Mutating a minibinder against avidin

The target was avidin from Endozoicomonas.

Target sequence: MAVAQNCSNPIGIWKTSSGARLDIREINPDTGQIVVSFKSPENLFQDGPHMGTGYLGNASLPATSGSELPASTLSFTVKWPDQSISSWNGYCELKKEVPTITSLWLWVRPDVNKFIEHFNTGHTIFTPYRENRGKEPSPSPGK

Starting binder sequence: SDPIVELAKKQLKDLKEERGVSIDLEEVFREPGIDKDKIFQSIKDLYEFLKNIMRYTGDHSAEAEELFRELTKTYNKYKKRYEKWRKSQ

Predicted structure:
Amino acid sequence: MAVAQNCSNPIGIWKTSSGARLDIREINPDTGQIVVSFKSPENLFQDGPHMGTGYLGNASLPATSGSELPASTLSFTVKWPDQSISSWNGYCELKKEVPTITSLWLWVRPDVNKFIEHFNTGHTIFTPYRENRGKEPSPSPGK
Amino acid sequence: SDPIVELAKKQLKDLKEERGVSIDLEEVFREPGIDKDKIFQSIKDLYEFLKNIMRYTGDHSAEAEELFRELTKTYNKYKKRYEKWRKSQ
């Protein structure tokens, strides 16, 4: 294949089993800061992507000798139109030769009531998105 | 199981116990002692919560998706009936 996403260079599009997409767009090699966009599951929602920022750890470390390779670490955060915030904190490793991001997420809502609290947590797995790149419905030369 | 499904089931159970109300739409709007504004707001809040946790985390199972689709149908029926009731007030 021409380009392979991996845990050392995770630039590219990742997906969840629910159909959400994470596009890791930029990595600052000096600070590890990343720019991402997140798109909600398309089978349920038609939201456009939302921009976020975070960090990639271990981006500059070479694979160490020994029995196990170190995982990369990463985080990113997206603010939503309703002023809630989602954040993901996790690690990337090869699982059966597939780069895999395992994350814990925290969704924080500004509004609460008797039945709904500020903090909500869960887990998300991201794997590389390998859909046919020739299927672009609207080209965007400015982006 | 799916934490989103478990949370939604708990919130629905708590709503039934707190309000003393069946999800039966016709029973709710027939009963003069039931606060229809509060019931509708509670159902709307649950619908919005389940929608947005799936939307903003990208994390759900097929079971959660099915529950959300059923809740959407229920919410839409309540909304139509509630709006009709509000116009008659």

Every structure and effect reported here came from a prediction model, not from measurement.

Leu7Phe + Lys51Glu + Asn52Ala greatly weakened predicted binding relative to the reference, meaning the best design so far, here the starting binder. In helix 3, Lys51 had rested on target Phe45 and Asn52 on target Trp107, while Leu7 in helix 1 had no lasting contact. The mutant could not be placed reliably, so the cause remained unclear.

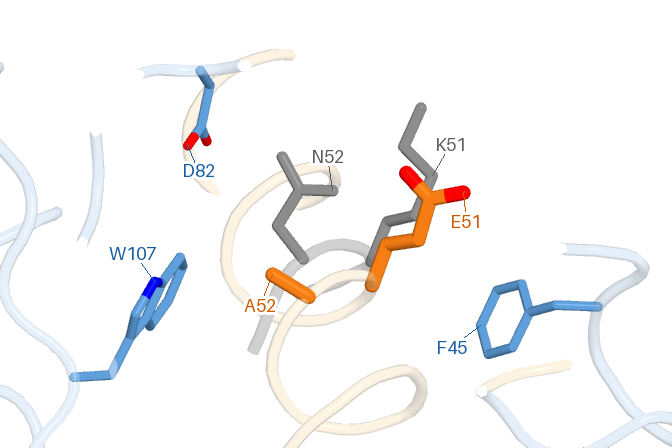
Asn52Ala and Lys51Glu are shown near target Phe45, Asp82 and Trp107, with old side chains gray, new ones orange and target residues blue. The close-ups each come from a single predicted structure, whose polar contacts are dashed; the text counts only contacts that most of the models share.

Against the reference, Ile53Arg + His60Phe likely won on binding, and both mutations were kept. Arg53 in helix 3 still lay against target Trp105 and Trp107, though no longer Asn120. In the following loop, Phe60 retained target Ser18 and Pro41 and added Leu44, plausibly a good partner for the more hydrophobic ring. Neither mutation could be credited alone.

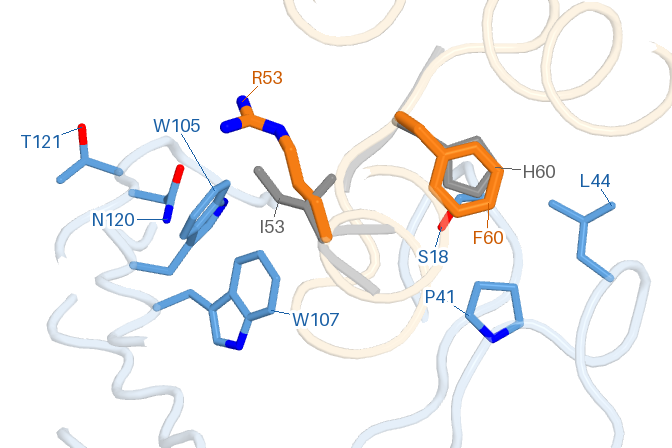
His60Phe and Ile53Arg are shown with target Ser18, Pro41, Leu44, Trp105 and Trp107.

With Tyr56Lys + Glu65Val in place, the target was predicted to be engaged less well than by the reference. Lys56 in helix 3 stayed against target Trp80 and Trp107 and added a salt bridge to Asp82. In helix 4, Val65 and nearby Arg69 both lost hydrogen bonds to target Asn43. The new charge pair apparently did not repay the loss of an aromatic ring and those bonds.

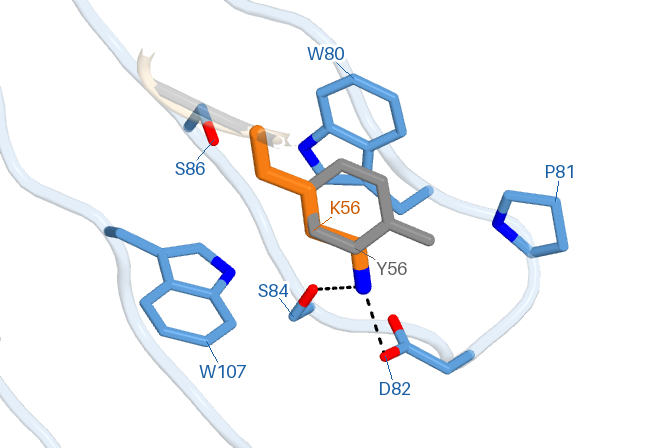
Tyr56Lys is shown with target Trp80, Asp82, Ser84 and Trp107.

By the model's reckoning, Lys51Glu + Arg55Tyr was a much weaker binder than the reference. Glu51 still touched target Phe45, but Tyr55 in helix 3 exchanged the salt bridge with target Asp47 for hydrogen bonds to Asp47 and His50. Both mutations removed positive charge, which probably suited that acidic neighborhood poorly.

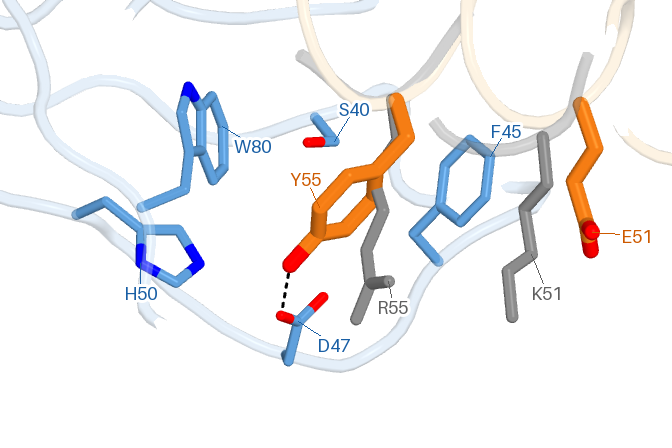
Arg55Tyr and Lys51Glu are shown with target Phe45, Asp47 and His50.

Arg19Leu + Ile34Lys rendered the binder more potent in the prediction and became part of the reference. Neither position, in helix 1 and a loop respectively, touched the target consistently before or after. Binder Gly58 regained a backbone hydrogen bond to target Thr16, but no direct contact explained the gain.

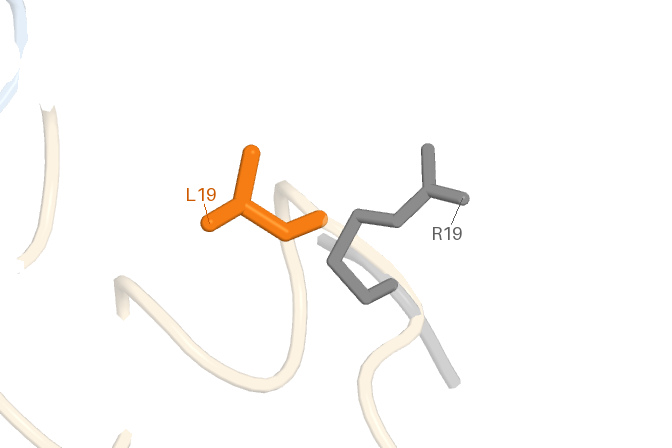
Arg19Leu is shown with the old binder overlaid on the new pose and no target residue close enough to draw.

Leu46Tyr + Asp59Thr weakened predicted binding. In helix 3, Leu46 had only grazed target Ile116, whereas Tyr46 leaned on both Phe115 and Ile116. In the loop, Thr59 preserved the aspartate's hydrogen bond to target Trp105 and added one to Thr124. These extra contacts left the loss unexplained.

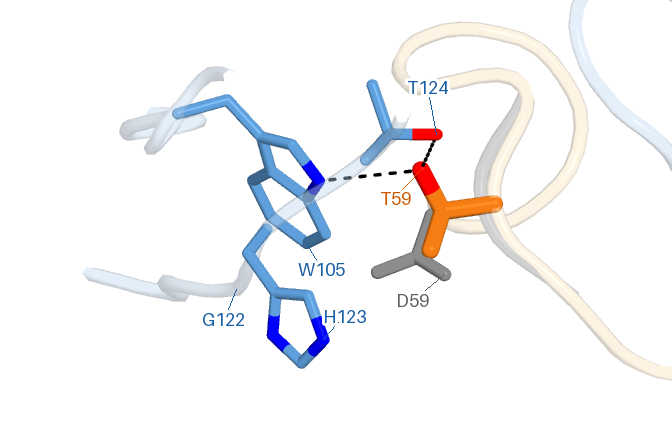
Asp59Thr is shown with target Trp105, His123 and Thr124.

Against the reference, Thr57Trp + Gly58Arg likely lost heavily on binding. Thr57, ending helix 3, had nestled against target Trp105 and Trp107, and the Gly58 backbone had bonded to target Thr16 and Ser18. No dependable arrangement emerged for the mutant, suggesting that this turn lacked room for two large side chains.

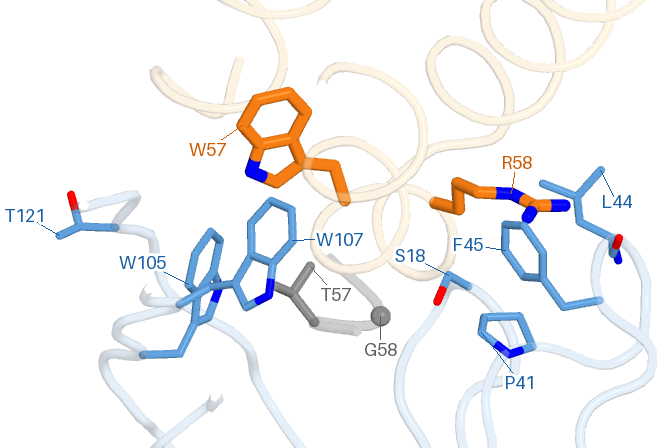
Thr57Trp and Gly58Arg are overlaid on the earlier pose near target Ser18, Trp105 and Trp107.

With Arg55Lys + Tyr56Arg + Glu65Ile in place, modelled engagement of the target was worse than the reference's. Lys55 preserved the salt bridge to target Asp47, and Arg56 formed another with target Asp82. However, binder positions 65 and 69 again lost their bonds to target Asn43, echoing the earlier mutant that paired a basic residue at 56 with a hydrophobic one at 65.

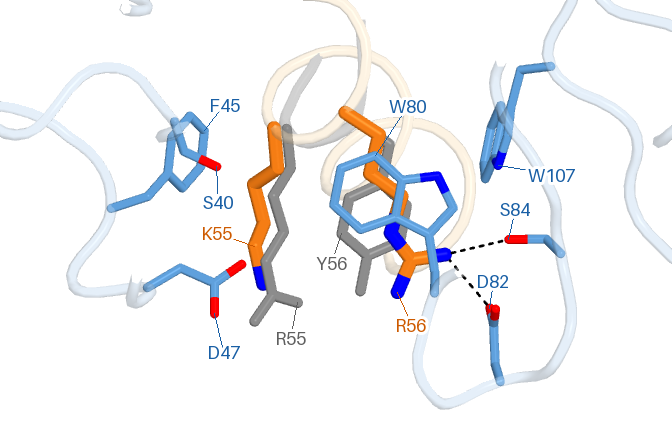
Tyr56Arg and Arg55Lys are shown with target Asp47, Trp80, Asp82 and Trp107.

By the model's reckoning, Asp45Tyr + Phe49His bound about as well as the reference and was not adopted. In helix 3, Tyr45 settled on target Ile116, which the aspartate had only brushed. His49 kept the phenylalanine's contacts with target Trp107, Arg109 and Ile116, losing Asn120 but hydrogen-bonding to Arg109. Another ring of similar size seemed tolerable, although opposing effects could have cancelled.

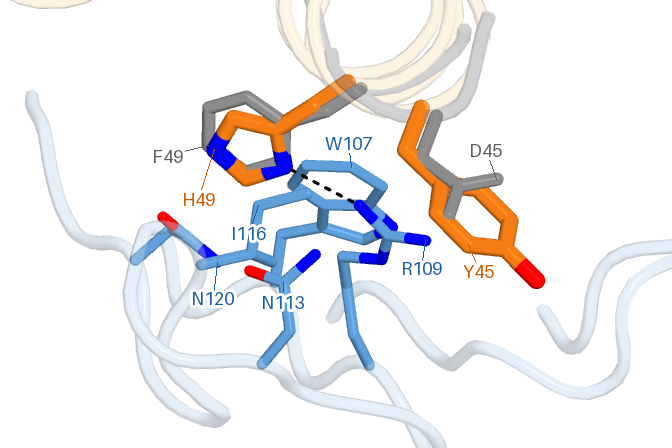
Phe49His and Asp45Tyr are shown with target Trp107, Arg109, Ile116 and Asn120.

Arg55Thr + Phe68Tyr rendered the binder far less potent in the prediction. Short Thr55 touched only target Ser40, giving up Phe45 and the Asp47 salt bridge. Tyr68 in helix 4 maintained the packing against target Leu44 and Phe45, so position 55 was the likelier cause.

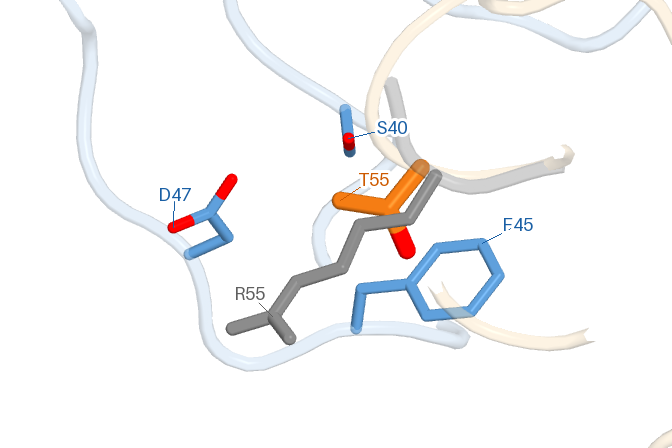
Arg55Thr is shown with target Ser40, Phe45 and Asp47.

Phe49Ser + Thr57Asp + Gly58Glu sharply weakened predicted binding, and the model could not settle on a complex. The mutations removed a ring from target Trp107 and Ile116 and put two acids in the turn that had met target Trp105 and Ser18. Lost packing and the cost of burying charge were both plausible reasons.

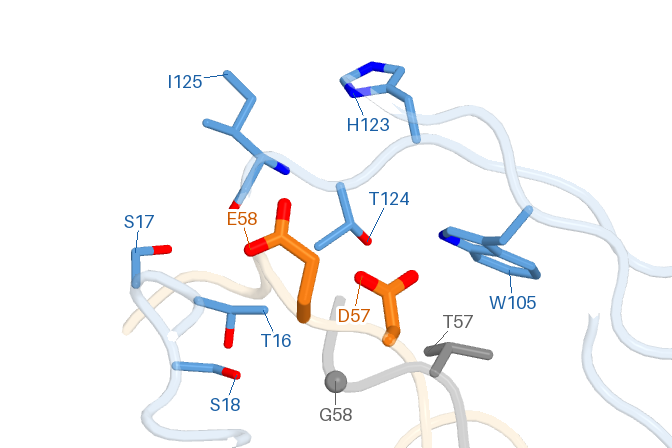
Gly58Glu and Thr57Asp are overlaid on the earlier pose near target Thr16, Ser18 and Trp105.

Against the reference, Tyr56Phe + Asp59Asn likely lost on binding by a wide margin. Lacking the hydroxyl, Phe56 reached target Trp88 and Trp105 as well as Trp80 and Trp107, while Asn59 left target Trp105 for Ser17. Binder Arg55 lost its backbone bond to target Ser40, and binder Arg53 came off target Trp107, suggesting an unfavorable shift in seating.

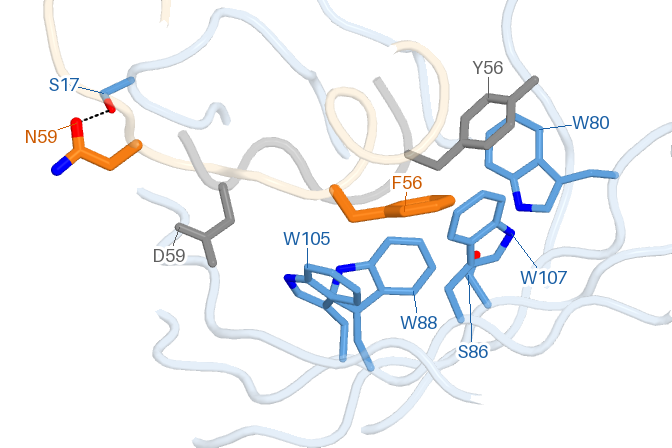
Tyr56Phe and Asp59Asn are shown near target Ser17, Trp88 and Trp105, with the old binder overlaid on the new pose.

With Phe49Trp + Thr57Asp in place, predicted engagement fell far below the reference's. Trp49 gained a hydrogen bond to target Asn120 but left Arg109. Asp57 kept target Trp105 and lost Trp107, and binder Tyr56 lost its backbone bond to target Ser86. A carboxylate probably fitted poorly among tryptophans, though the bulkier ring at 49 may have contributed.

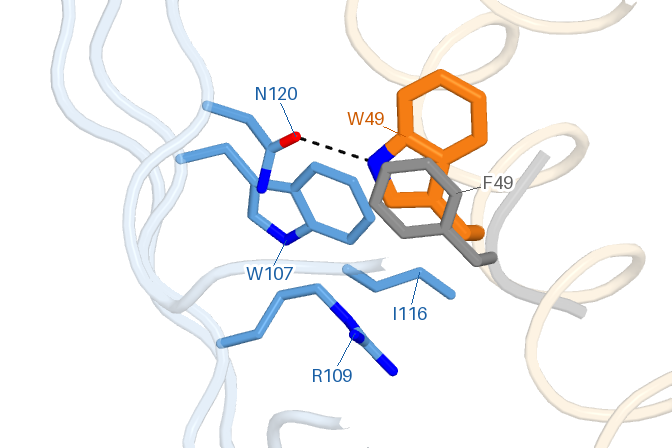
Phe49Trp is shown with target Trp107, Arg109, Ile116 and Asn120.

The model judged Arg55Phe + Glu65Tyr a much weaker binder than the reference. Phe55 lay against target Ser40, Pro41 and Phe45 but had no charge to pair with Asp47. Tyr65 touched target Glu42 and Leu44 without bonding to Asn43. Aromatic packing seemed a poor substitute for these polar links.

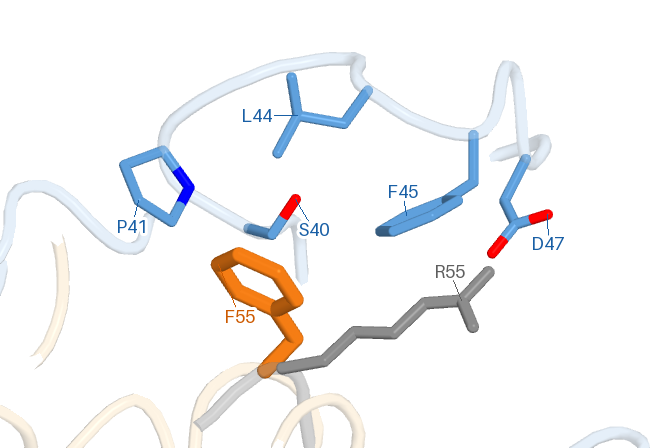
Arg55Phe is shown with target Ser40, Pro41, Phe45 and Asp47.

Pro32Ala + Phe40Tyr + Glu66Gln rendered the binder more potent in the prediction, and all three mutations were carried forward. These positions, in helices 2, 3 and 4 respectively, had no persistent target contact in either design. Elsewhere, binder Glu31 gained a salt bridge to target Lys114, and target Phe45 gained binder Phe60 as a partner while losing Lys51. Replacing the proline may have repositioned neighboring Glu31, but this was not tested separately.

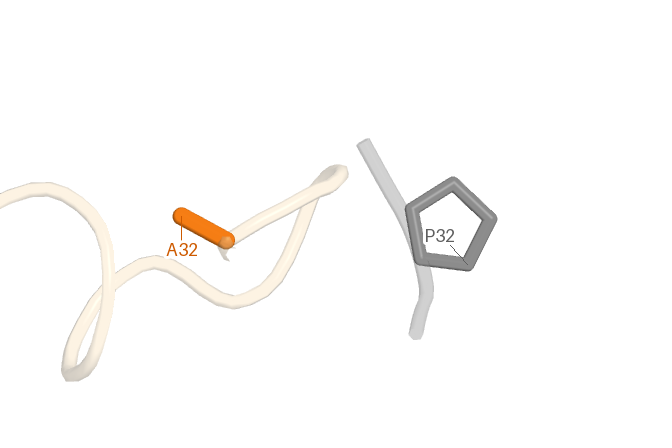
Pro32Ala is shown with the old binder overlaid on the new pose and no target residue within drawing range.

Tyr56Phe + Arg69Trp weakened predicted binding. Phe56 again reached target Trp88 and Trp105, and binder Arg55 again lost its backbone bond to target Ser40. Trp69 stayed on target Leu44 but gave up the bond to the Asn43 backbone. The repeated rearrangement suggested that the Tyr56 hydroxyl helped set the binder's position.

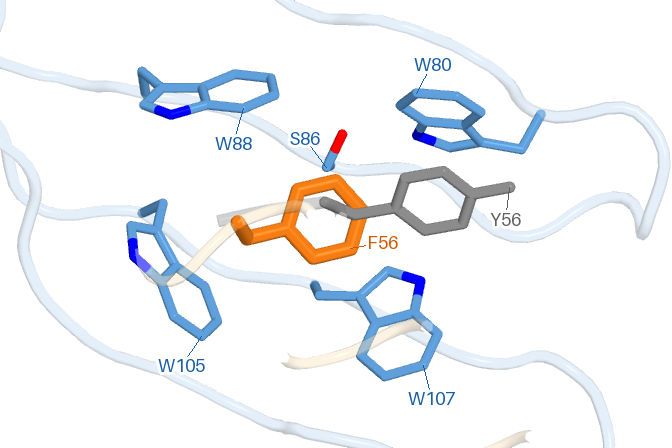
Tyr56Phe is shown among target Trp80, Trp88, Trp105 and Trp107, with the old binder overlaid on the new pose.

Against the reference, Thr57Val + Glu65Ile likely lost on binding. Val57 still met target Trp105 and Trp107, and Ile65 met target Leu44, by then the glutamate's only steady partner. Those contacts did not explain the result, although the binder's loop may have loosened, since Asp59 stopped packing against target Trp105 and Phe60 against target Phe45.

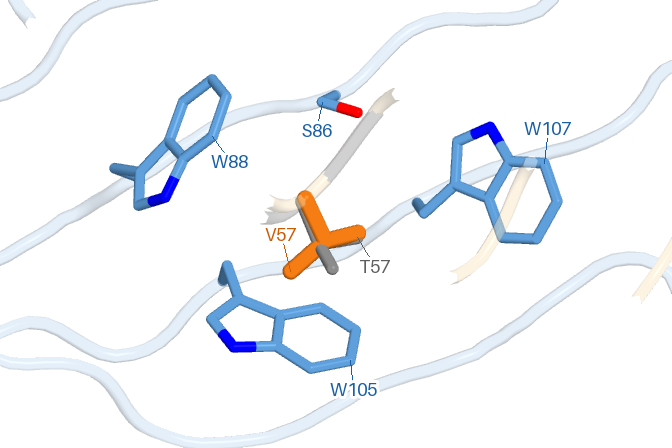
Thr57Val is shown with target Ser86, Trp88, Trp105 and Trp107.

With Arg55Glu + Phe68Asp in place, the target was predicted to be engaged far worse than by the reference. Glu55 hydrogen-bonded to target Ser40 and the Glu42 backbone but lost the salt bridge to Asp47, which it probably repelled. Asp68 let go of target Leu44 and Phe45, as might be expected of a small acid facing a hydrophobic patch.

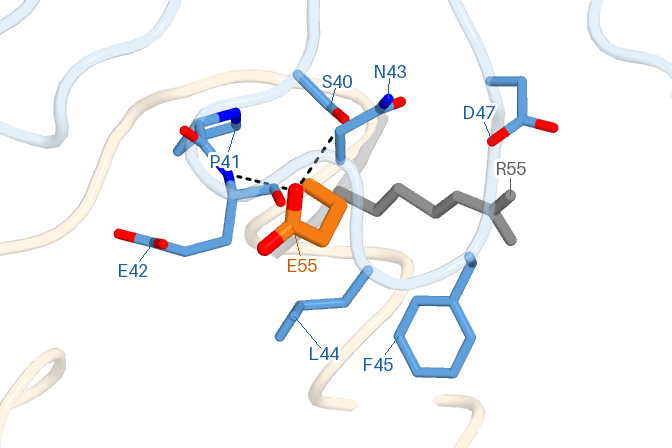
Arg55Glu is shown with target Ser40, Glu42, Phe45 and Asp47.

The best design overall carried Arg19Leu + Pro32Ala + Ile34Lys + Phe40Tyr + Ile53Arg + His60Phe + Glu66Gln. It was predicted to bind far better than the starting binder, with a confidently modelled interface.

Final binder sequence: SDPIVELAKKQLKDLKEELGVSIDLEEVFREAGKDKDKIYQSIKDLYEFLKNRMRYTGDFSAEAEQLFRELTKTYNKYKKRYEKWRKSQ

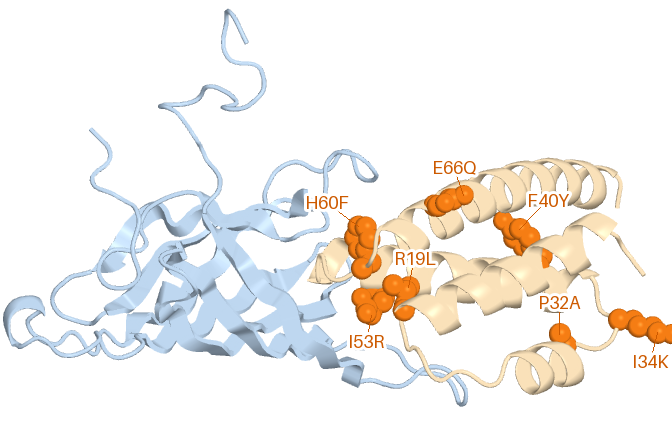
The whole final complex is shown with the target pale blue, the binder pale orange and the side chains that differ from the start as orange spheres.

The predictions favored an interface carried by helix 3 and the following loop, although every mutant combined changes, so preferences at single positions remained inferences. Facing the target's tryptophans, they favored a medium-sized ring at binder position 49, arginine at 53, tyrosine at 56 and threonine at 57. In the loop, they favored Gly58 for backbone bonds to target Thr16 and Ser18, and Asp59 for its bond to target Trp105. The target's loop from Ser40 to Asp47 was best met by a long, positive side chain at 55, as with arginine pairing with Asp47, by phenylalanines at 60 and 68 covering Leu44 and Phe45, and by binder Arg69 bonding to the Asn43 backbone with Glu65 alongside. In helix 2, Glu27, Val28 and Glu31 covered target Phe115, and Glu31 also paired with target Lys114.

The predictions disfavored mutants that removed the positive charge at 55, put bulk or acid at 57 and 58, replaced Tyr56 or Asp59, made 65 hydrophobic or made 68 acidic. They rewarded some changes away from the interface, and generally preferred keeping the central contacts intact to trading them for new ones.